Client: The target is an OmpA family protein from Alphaproteobacteria, possibly a single domain of it: MRVGFDSGSAKLGPQASQQLKRIAEGMSKDEQLRLQLLAYAGGTSETASQARRLSLSRALAARSYLIGEGVRSTRIDVRALGNKSEGGPPDRIDIIITKR

My starting antibody Fv, numbered sequentially along each chain, is: VH: EVQLVESGAEVKKPGASVKVSCKASGYTFTDFFIHWVRQAPGQRLEWMGWINTGTGYAKYSQKFQDRVTITRDTSASTAYMELSSLRSEDTAIYYCARSRRLPSKGGYTLPLAAFDYWGQGTLVTVSS VL: QSALTQPASVSGSPGQSITISCTGTSSDVGLIDYVSWFQQHPGKAPKLMLYDVSERPSGVSSRFSGSKSGNTASLTISGLQAEDEADYYCSSVTADADLVFGGGTKLTVL

Computed backbone of the complex, before any changes:
């Protein structure tokens, strides 16, 4: 699942928030599920550190939202990948659900 | 019209407990978090915890987690904060405030961050 | 103990602009993109003046504006008026969904 952001922004929009809320609801039904948040931000090799900082801010905002909806922090892993997307929208979080 | 109306002032002895209520009206109660924030005389605002009124899940600040319980009754549109083992330094005004679970239409707001409406505050006095 | 640092006091004259800072640390601070500002007059509950750094709720004067740079958010009040004399608090949310308040700033209008 992918959650999108406006360029240059770490703010969660209404659509992104609804996607995260649905994920949190699914997480409450099976305590074995874990989330990995792979965050990206657009940029060039010359702005790579800015892109990493922005991607971290995006991941942490999403993490905070999920905790507010009842997902325990130990079930959420965050990776700030900056401008290292190999395809798809440059300003996004990819959410990977795994079962343990 | 959105309102948060808190219960009346309390005078307690050390070691007692107090339970403050916060009745909400004018909006869909389960669409918001309720926070509890206190302020001792002449001191800063101090966050105590929140409850997600839709799920019933509560989270507490580390300072208060051993003594505070936050609950809600959705049929009464009311949140409650109970503080136990009261000490004189717990003398303060206790506020409830709401924040949105979902961003407002057209806006970008992390749900917990904006406290747009506050209760009037409840003075709790703890005296020996 | 506060995770957000504000100056203890600021002052200005009517008609001037003043700025109040709110600084977190980069390693464990509230999310700077979600800073809110509150005005509190004596004996009253706080009032939301800004959210999401720079957004004004309905009914808040355009004299109140917000910005951020790095891990510092700022509240600017232009055209200072006597009724602006109050305590001002910033707040943010952490990555763990905890709330934090700054220590507050007393604004005096001379």
């Amino acid at each position: 699942m992918r959650v999108g952001f406006d360029s240059g922004s770490a703010k969660l929009g209404p659509q992104a928030s609804q996607q995260l809320k649905r994920i949190a609801e699914g997480m409450s039904k099976d305590e074995q599920l874990r989330l990995q948040l792979l965050a990206y931000a657009g940029g060039t090799s010359e702005t790579a550190s800015q892109a990493r900082r922005l991607s971290l801010s995006r991941a942490l905002a999403a993490r905070s939202y999920l905790i507010g909806e009842g997902v325990r922090s130990t079930r959420i892993d965050v990776r700030a990948l900056g401008n290292k997307s190999e395809g798809g929208p440059p300003d996004r979080i990819d959410i990977i659900i795994t079962k343990r | 019209e959105v309102q948060l109306v808190e219960s009346g002032a309390e005078v307690k002895k050390p070691g007692a407990s107090v339970k403050v209520s916060c009745k909400a009206s004018g909006y869909t109660f389960t669409d918001f978090f309720i926070h509890w924030v206190r302020q001792a005389p002449g001191q800063r605002l101090e966050w105590m915890g929140w409850i997600n009124t839709g799920t019933g899940y509560a989270k507490y600040s580390q300072k208060f987690q051993d003594r505070v319980t936050i609950t809600r009754d959705t049929s009464a549109s009311t949140a409650y904060m109970e503080l136990s083992s009261l000490r004189s330094e717990d003398t303060a005004i206790y506020y409830c405030a709401r924040s949105r679970r979902l961003p407002s239409k057209g806006g970008y707001t992390l749900p917990l961050a904006a406290f747009d409406y506050w209760g009037q505050g409840t003075l709790v006095t703890v005296s020996s | 103990q506060s995770a957000l640092t504000q100056p203890a006091s600021v002052s200005g004259s009517p008609g001037q602009s003043i700025t109040i800072s709110c600084t977190g640390t980069s390693s464990d601070v509230g999310l700077i993109d979600y800073v809110s500002w509150f005005q509190q007059h004596p004996g009253k509950a706080p009032k939301l003046m800004l959210y999401d750094v720079s957004e004004r709720p309905s009914g808040v004067s355009s004299r109140f504006s917000g910005s951020k740079s790095g891990n510092t958010a700022s509240l600017t009040i232009s055209g200072l008026q006597a009724e602006d004399e109050a305590d001002y608090y910033c707040s943010s949310v952490t990555a763990d969904a905890d709330l934090v308040f700054g220590g507050g700033t007393k604004l005096t209008v001379l």

Where does it sit?

Consultant: Mainly along the target helix carrying L60, A61, R63, S64, Y65, I67, G68 and E69. It also reaches D6, the loop from A10 to G13, and a second helix bearing P14, S17, Q18 and K21. All structures and outcomes here are model predictions, untested by experiment.

Client: What happens with heavy-chain Y108E and L112Y?

Consultant: The variant is predicted to bind worse. In CDR-H3, Y108 hydrogen-bonds to target D6 and lies across K11 through P14, while glutamate holds no lasting contact. Y112 gains a hydrogen bond to the target's S64 backbone, but light-chain Y34 loses its bond to A10. Giving up a broad ring for a charge that may repel D6 probably outweighs the gain.

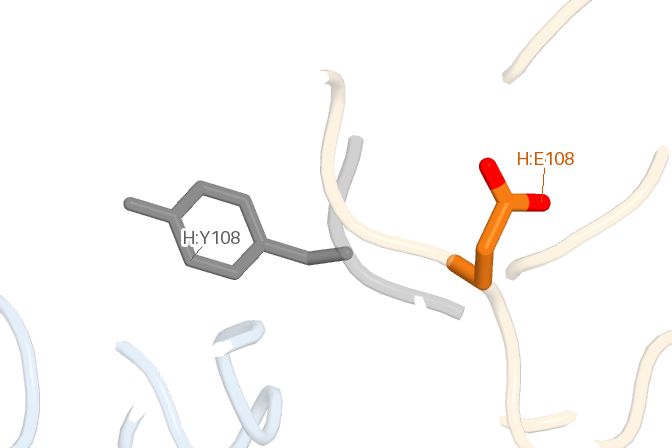
Heavy-chain Y108E, with the old binder overlaid on the new pose and no target residue near enough to draw; close-ups show old side chains gray, new ones orange and target residues blue. These views use one predicted model apiece and draw its polar contacts as dashes; the text counts only contacts that most of the models share.

Client: And heavy-chain F33R with light-chain Y34L?

Consultant: This is far less likely to bind, by the model. Originally, F33 in CDR-H1 rests on target G68, and Y34 in CDR-L1 touches K11 and A61 while hydrogen-bonding to the A10 and L12 backbones. The variant cannot be placed reliably, so either lost ring, or the new charge, could be responsible.

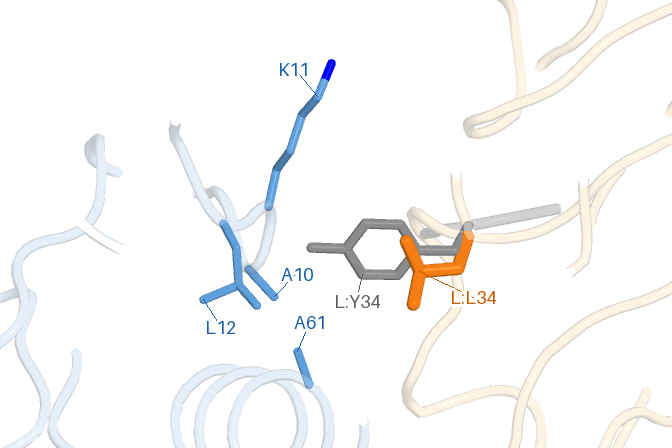
Light-chain Y34L with target A10, K11, L12 and A61.

Client: How about heavy-chain N52L with light-chain Y34F?

Consultant: Predicted binding is about the same. N52 in CDR-H2 trades hydrogen bonds to target G68 and E69 for leucine packing on E69. F34 lacks the hydroxyl and loses its backbone bonds, but still touches K11 and A61. Packing may make up for the polar contacts. The start remains the running best.

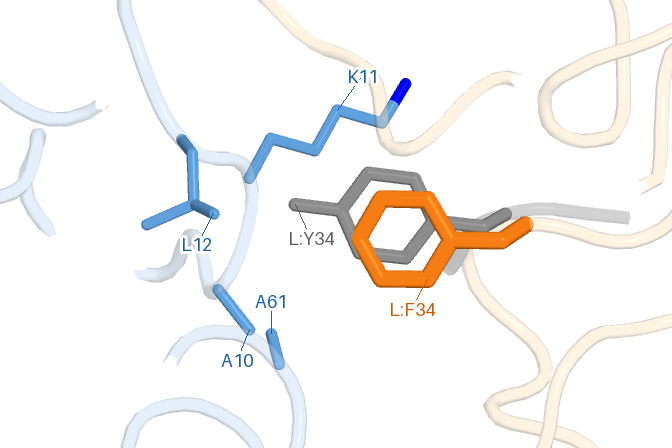
Light-chain Y34F with target A10, K11, L12 and A61.

Client: What do heavy-chain W50H and G107I do?

Consultant: The modelled interface deteriorates sharply. W50 in CDR-H2 had covered target G68, and G107 in CDR-H3 had only grazed P14; now no dependable pose emerges. Histidine offers less surface, and isoleucine may restrict a loop that needs glycine's flexibility, but the two effects cannot be separated.

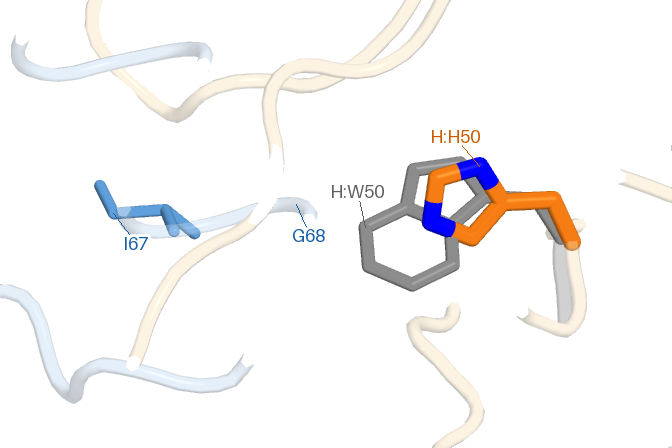
Heavy-chain W50H with target I67 and G68, the variant overlaid on the earlier pose.

Client: What about heavy-chain L102E and light-chain V93I?

Consultant: Expected binding hardly changes, so neither is kept. Position 102 in CDR-H3 exchanges packing on target S17 and Q18 for a salt bridge with K21, while 93 in CDR-L3 skims S64 either way. Heavy-chain L110 gains contact with S64, and heavy-chain N52 loses its bond to E69. It looks like an even trade.

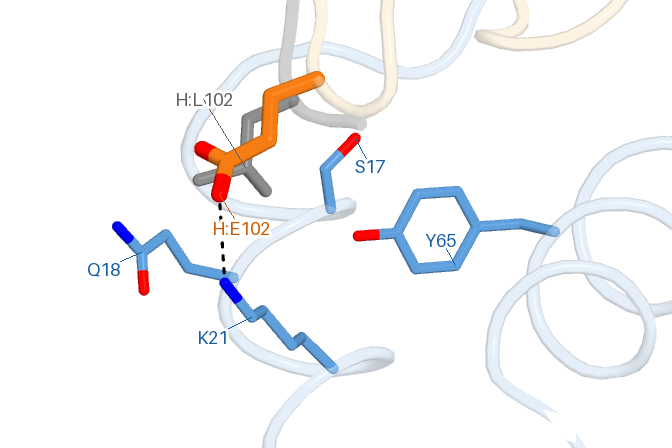
Heavy-chain L102E with target S17, Q18, K21 and Y65.

Client: And light-chain G30L with L31F?

Consultant: This variant is predicted to bind better and becomes the running best. Both positions are in CDR-L1. F31 keeps leucine's contacts with target L60 and A61 and extends to S64, whereas position 30 has no stable contact before or after. The ring may cover more helix, or L30 may shape the loop.

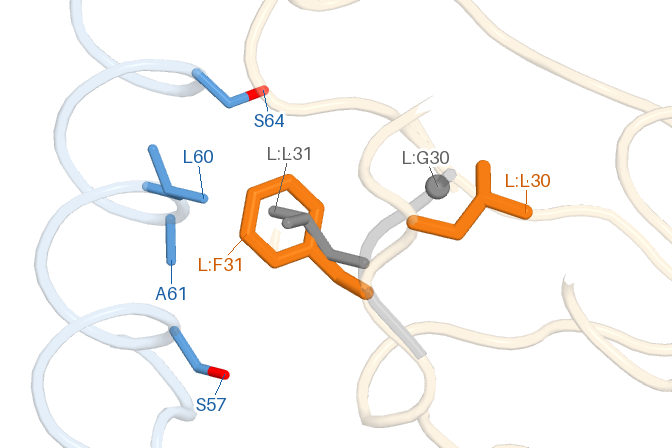
Light-chain G30L and L31F with target S57, L60, A61 and S64.

Client: From there, what about heavy-chain L110M and light-chain D96T?

Consultant: They are expected to hurt. D96 in CDR-L3 forms a salt bridge with target R63, and neutral threonine merely brushes R63 and I67. Position 110 in CDR-H3 touches the helix lightly with either residue, and heavy-chain L102 loses Q18. The missing charge pair is the likeliest cause.

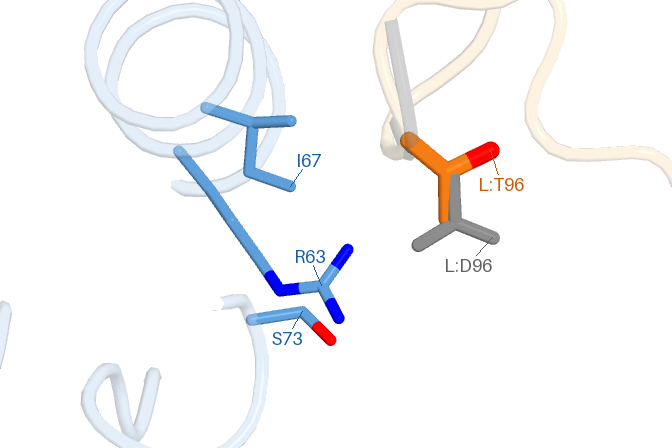
Light-chain D96T with target R63, I67 and S73.

Client: How does heavy-chain F33M with light-chain A95G fare?

Consultant: The modelled interface improves, and both mutations join the running best. M33 rests on target G68 as phenylalanine did. G95 in CDR-L3 gives up packing on L60 but retains the backbone hydrogen bond to R63. Light-chain Y34 adds packing on A10, while heavy-chain L102 comes away from Q18. These contacts do not clearly explain the gain; glycine may let the loop settle more comfortably.

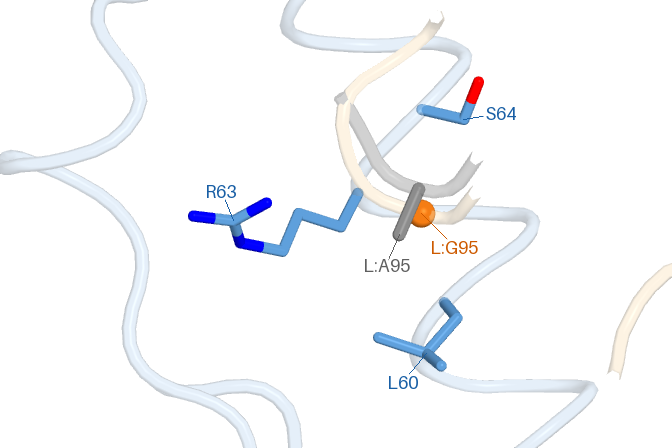
Light-chain A95G with target L60, R63 and S64.

Client: And light-chain L30Y with V93S?

Consultant: That is expected to be a weaker binder. In the running best, L30 now nestles against target L56 and L60, with a backbone hydrogen bond to S57. Tyrosine keeps only L60, suggesting a poorer fit. Position 93 still just grazes S64. In the heavy chain, T109 gains a bond to S17, but P111 loses Y65.

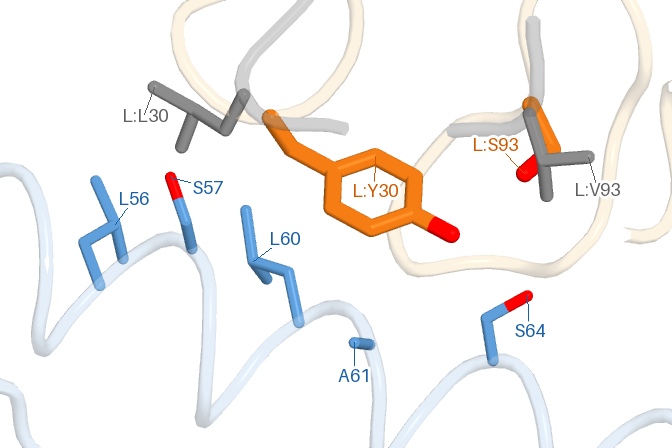
Light-chain L30Y and V93S with target L56, S57, L60, A61 and S64.

Client: What about heavy-chain R100E and light-chain L30R?

Consultant: Predicted binding is much worse. R30 keeps target L56 and the S57 bond but loses L60. Heavy-chain L110 leaves Y65, although Y108 picks up a bond to D6. Position 100 has no persistent target contact with either residue. These shifts seem too small for the drop, so the charge reversal may disturb CDR-H3 itself.

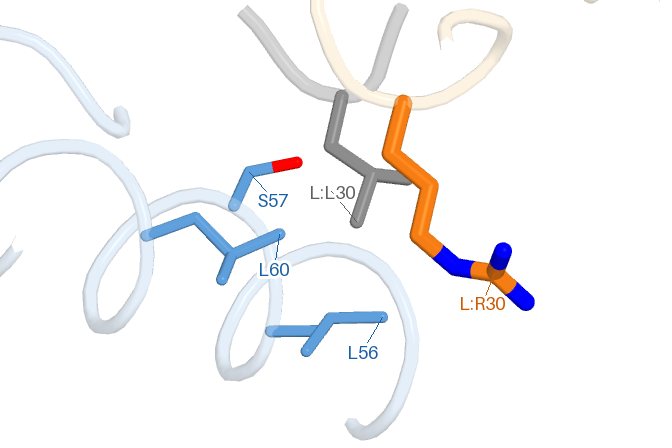
Light-chain L30R with target L56, S57 and L60.

Client: And heavy-chain P103F with light-chain G95F?

Consultant: By the model, the variant is much less likely to bind, and it has no trustworthy pose. P103 in CDR-H3 had fitted against target P14 and S17, while G95 had bonded to R63 through its backbone. Large rings could crowd either site, and replacing proline or glycine can also reshape a loop.

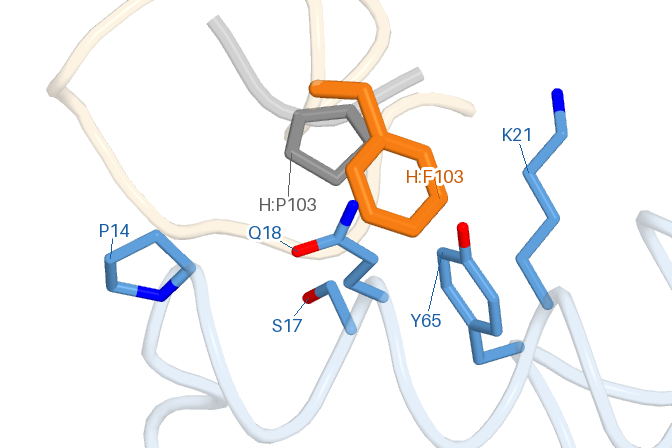
Heavy-chain P103F with target P14, S17, Q18, K21 and Y65.

Client: What comes of heavy-chain R101K and P103T?

Consultant: The modelled interface deteriorates. R101 in CDR-H3 forms a salt bridge with target E69, which lysine fails to maintain despite its matching charge. T103 likewise loses proline's contacts with P14 and S17. Arginine's reach and proline's rigidity may both matter.

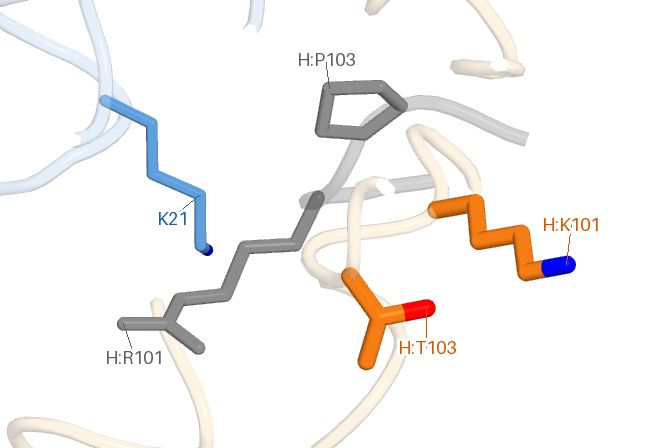
Heavy-chain R101K and P103T with target K21, the old binder overlaid on the new pose.

Client: How about heavy-chain G107Y and light-chain L30E?

Consultant: Expect a much weaker binder. E30 loses leucine's contacts with target L56, S57 and L60, plausibly because a carboxylate suits that greasy patch poorly. Y107 finds no lasting contact, any more than glycine did, and heavy-chain L110 loses Y65. The ring could also be distorting CDR-H3.

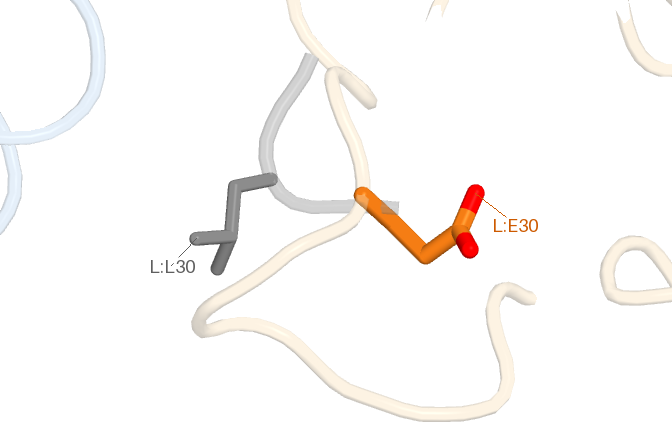
Light-chain L30E, with the old binder overlaid on the new pose and no target residue near enough to draw.

Client: What about heavy-chain T55I and light-chain F31L?

Consultant: They are expected to help, and this becomes the running best. In CDR-H2, T55 only brushes target E69, whereas isoleucine packs against it, presumably along its carbon stem. Position 31 returns to leucine and still contacts L60 and A61, and light-chain D52 gains a backbone bond to K11. The ring at 31 thus appears dispensable, though I55 cannot take sole credit.

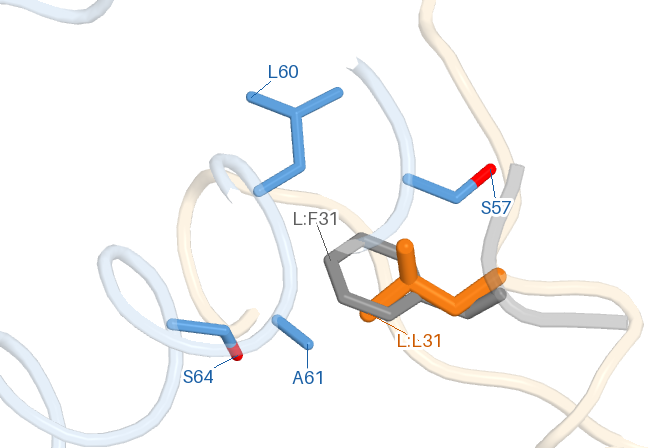
Light-chain F31L with target S57, L60, A61 and S64.

Client: And heavy-chain L102S with light-chain G95T?

Consultant: The model makes this less likely to bind. L102 lies against target S17 and K21, while the shorter serine only skims Y65. T95 keeps the R63 bond and adds L60 packing, yet heavy-chain W50 loses I67, and both N52 and I55 lose their E69 contacts. That suggests a shift that loosens CDR-H2.

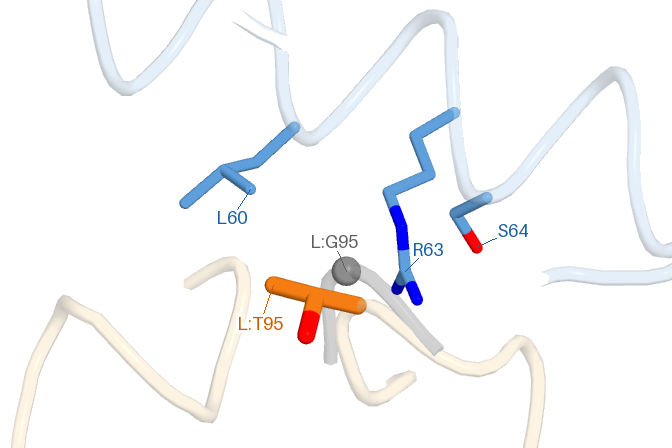
Light-chain G95T with target L60, R63 and S64.

Client: What do heavy-chain N52T and L112T give?

Consultant: A variant predicted to bind far worse. T52 loses the hydrogen bonds to target G68 and E69 and hardly reaches G68, while T112 loses a faint S64 contact. Heavy-chain I55 also leaves E69, and R101 loses its backbone bond to Y65. Leucine at 52 was tolerated earlier, so threonine may fail by supplying neither bonds nor packing, though T112 could contribute.

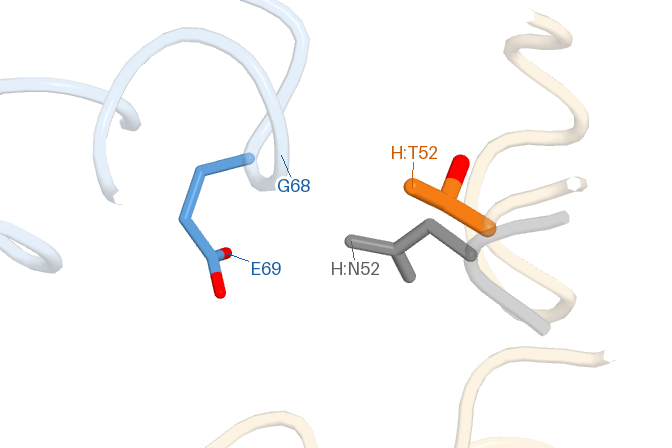
Heavy-chain N52T with target G68 and E69.

Client: And heavy-chain M33F with Y57R?

Consultant: Predicted binding is essentially level, so the running best stands. F33 restores fuller contact with target G68, which methionine by now only grazes. R57 in CDR-H2 keeps tyrosine's packing on G70 and adds a hydrogen bond to its backbone, and light-chain A97 gains a backbone bond to S64. Why these extra contacts bring no benefit is unclear.

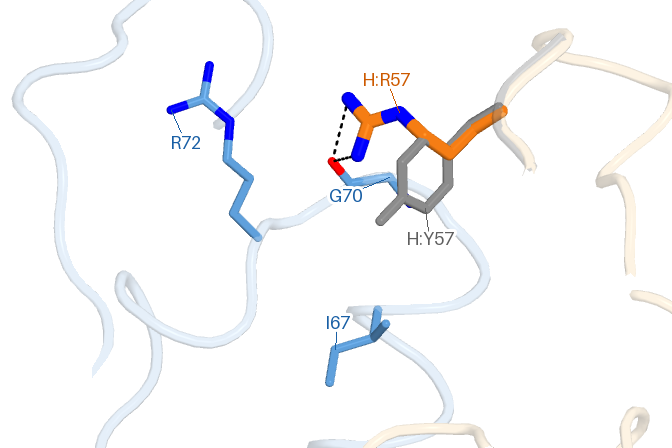
Heavy-chain Y57R with target I67, G70 and R72.

Client: Which design is best overall?

Consultant: The one carrying heavy-chain F33M and T55I with light-chain G30L and A95G. It is predicted to bind far better than the start, with a confidently modelled interface: VH: EVQLVESGAEVKKPGASVKVSCKASGYTFTDFMIHWVRQAPGQRLEWMGWINTGIGYAKYSQKFQDRVTITRDTSASTAYMELSSLRSEDTAIYYCARSRRLPSKGGYTLPLAAFDYWGQGTLVTVSS VL: QSALTQPASVSGSPGQSITISCTGTSSDVLLIDYVSWFQQHPGKAPKLMLYDVSERPSGVSSRFSGSKSGNTASLTISGLQAEDEADYYCSSVTGDADLVFGGGTKLTVL

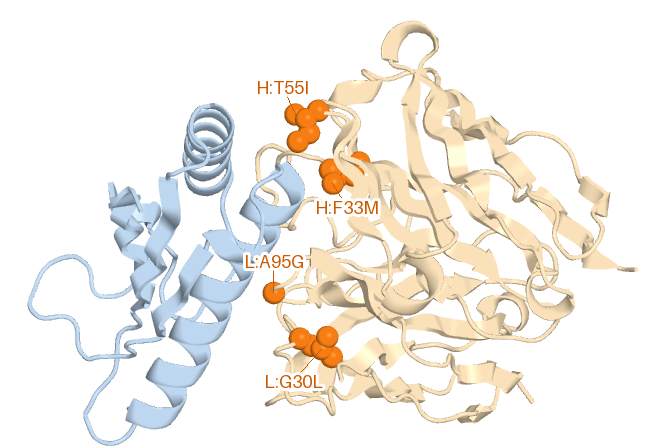
The final complex, with the target pale blue, the binder pale orange and side chains that differ from the start as orange spheres.

Client: So what does this target want from a binder?

Consultant: The mutations came in pairs, so single-position preferences are inferences. Around target I67 to G70, the predictions favor heavy-chain W50 for broad packing, N52 for hydrogen bonds, I55 against E69 and R101 for the salt bridge. Methionine or phenylalanine serves at heavy-chain 33, and tyrosine or arginine at 57.

Along the rest of that helix, they favor an acidic light-chain D96 opposite R63, a small residue at 95, and leucines at 30 and 31 near L60, although L30's direct contacts come and go. Heavy-chain L110 and P111 cover Y65.

For the target's A10 to K21 stretch, they favor rings at light-chain 34 and heavy-chain 108, proline at heavy-chain 103, and leucine or glutamate at 102.

They argue against bulk at heavy-chain 107 or light-chain 95, charge at light-chain 30, reversing the charge of heavy-chain R100, and giving up the salt bridges to target R63 and E69.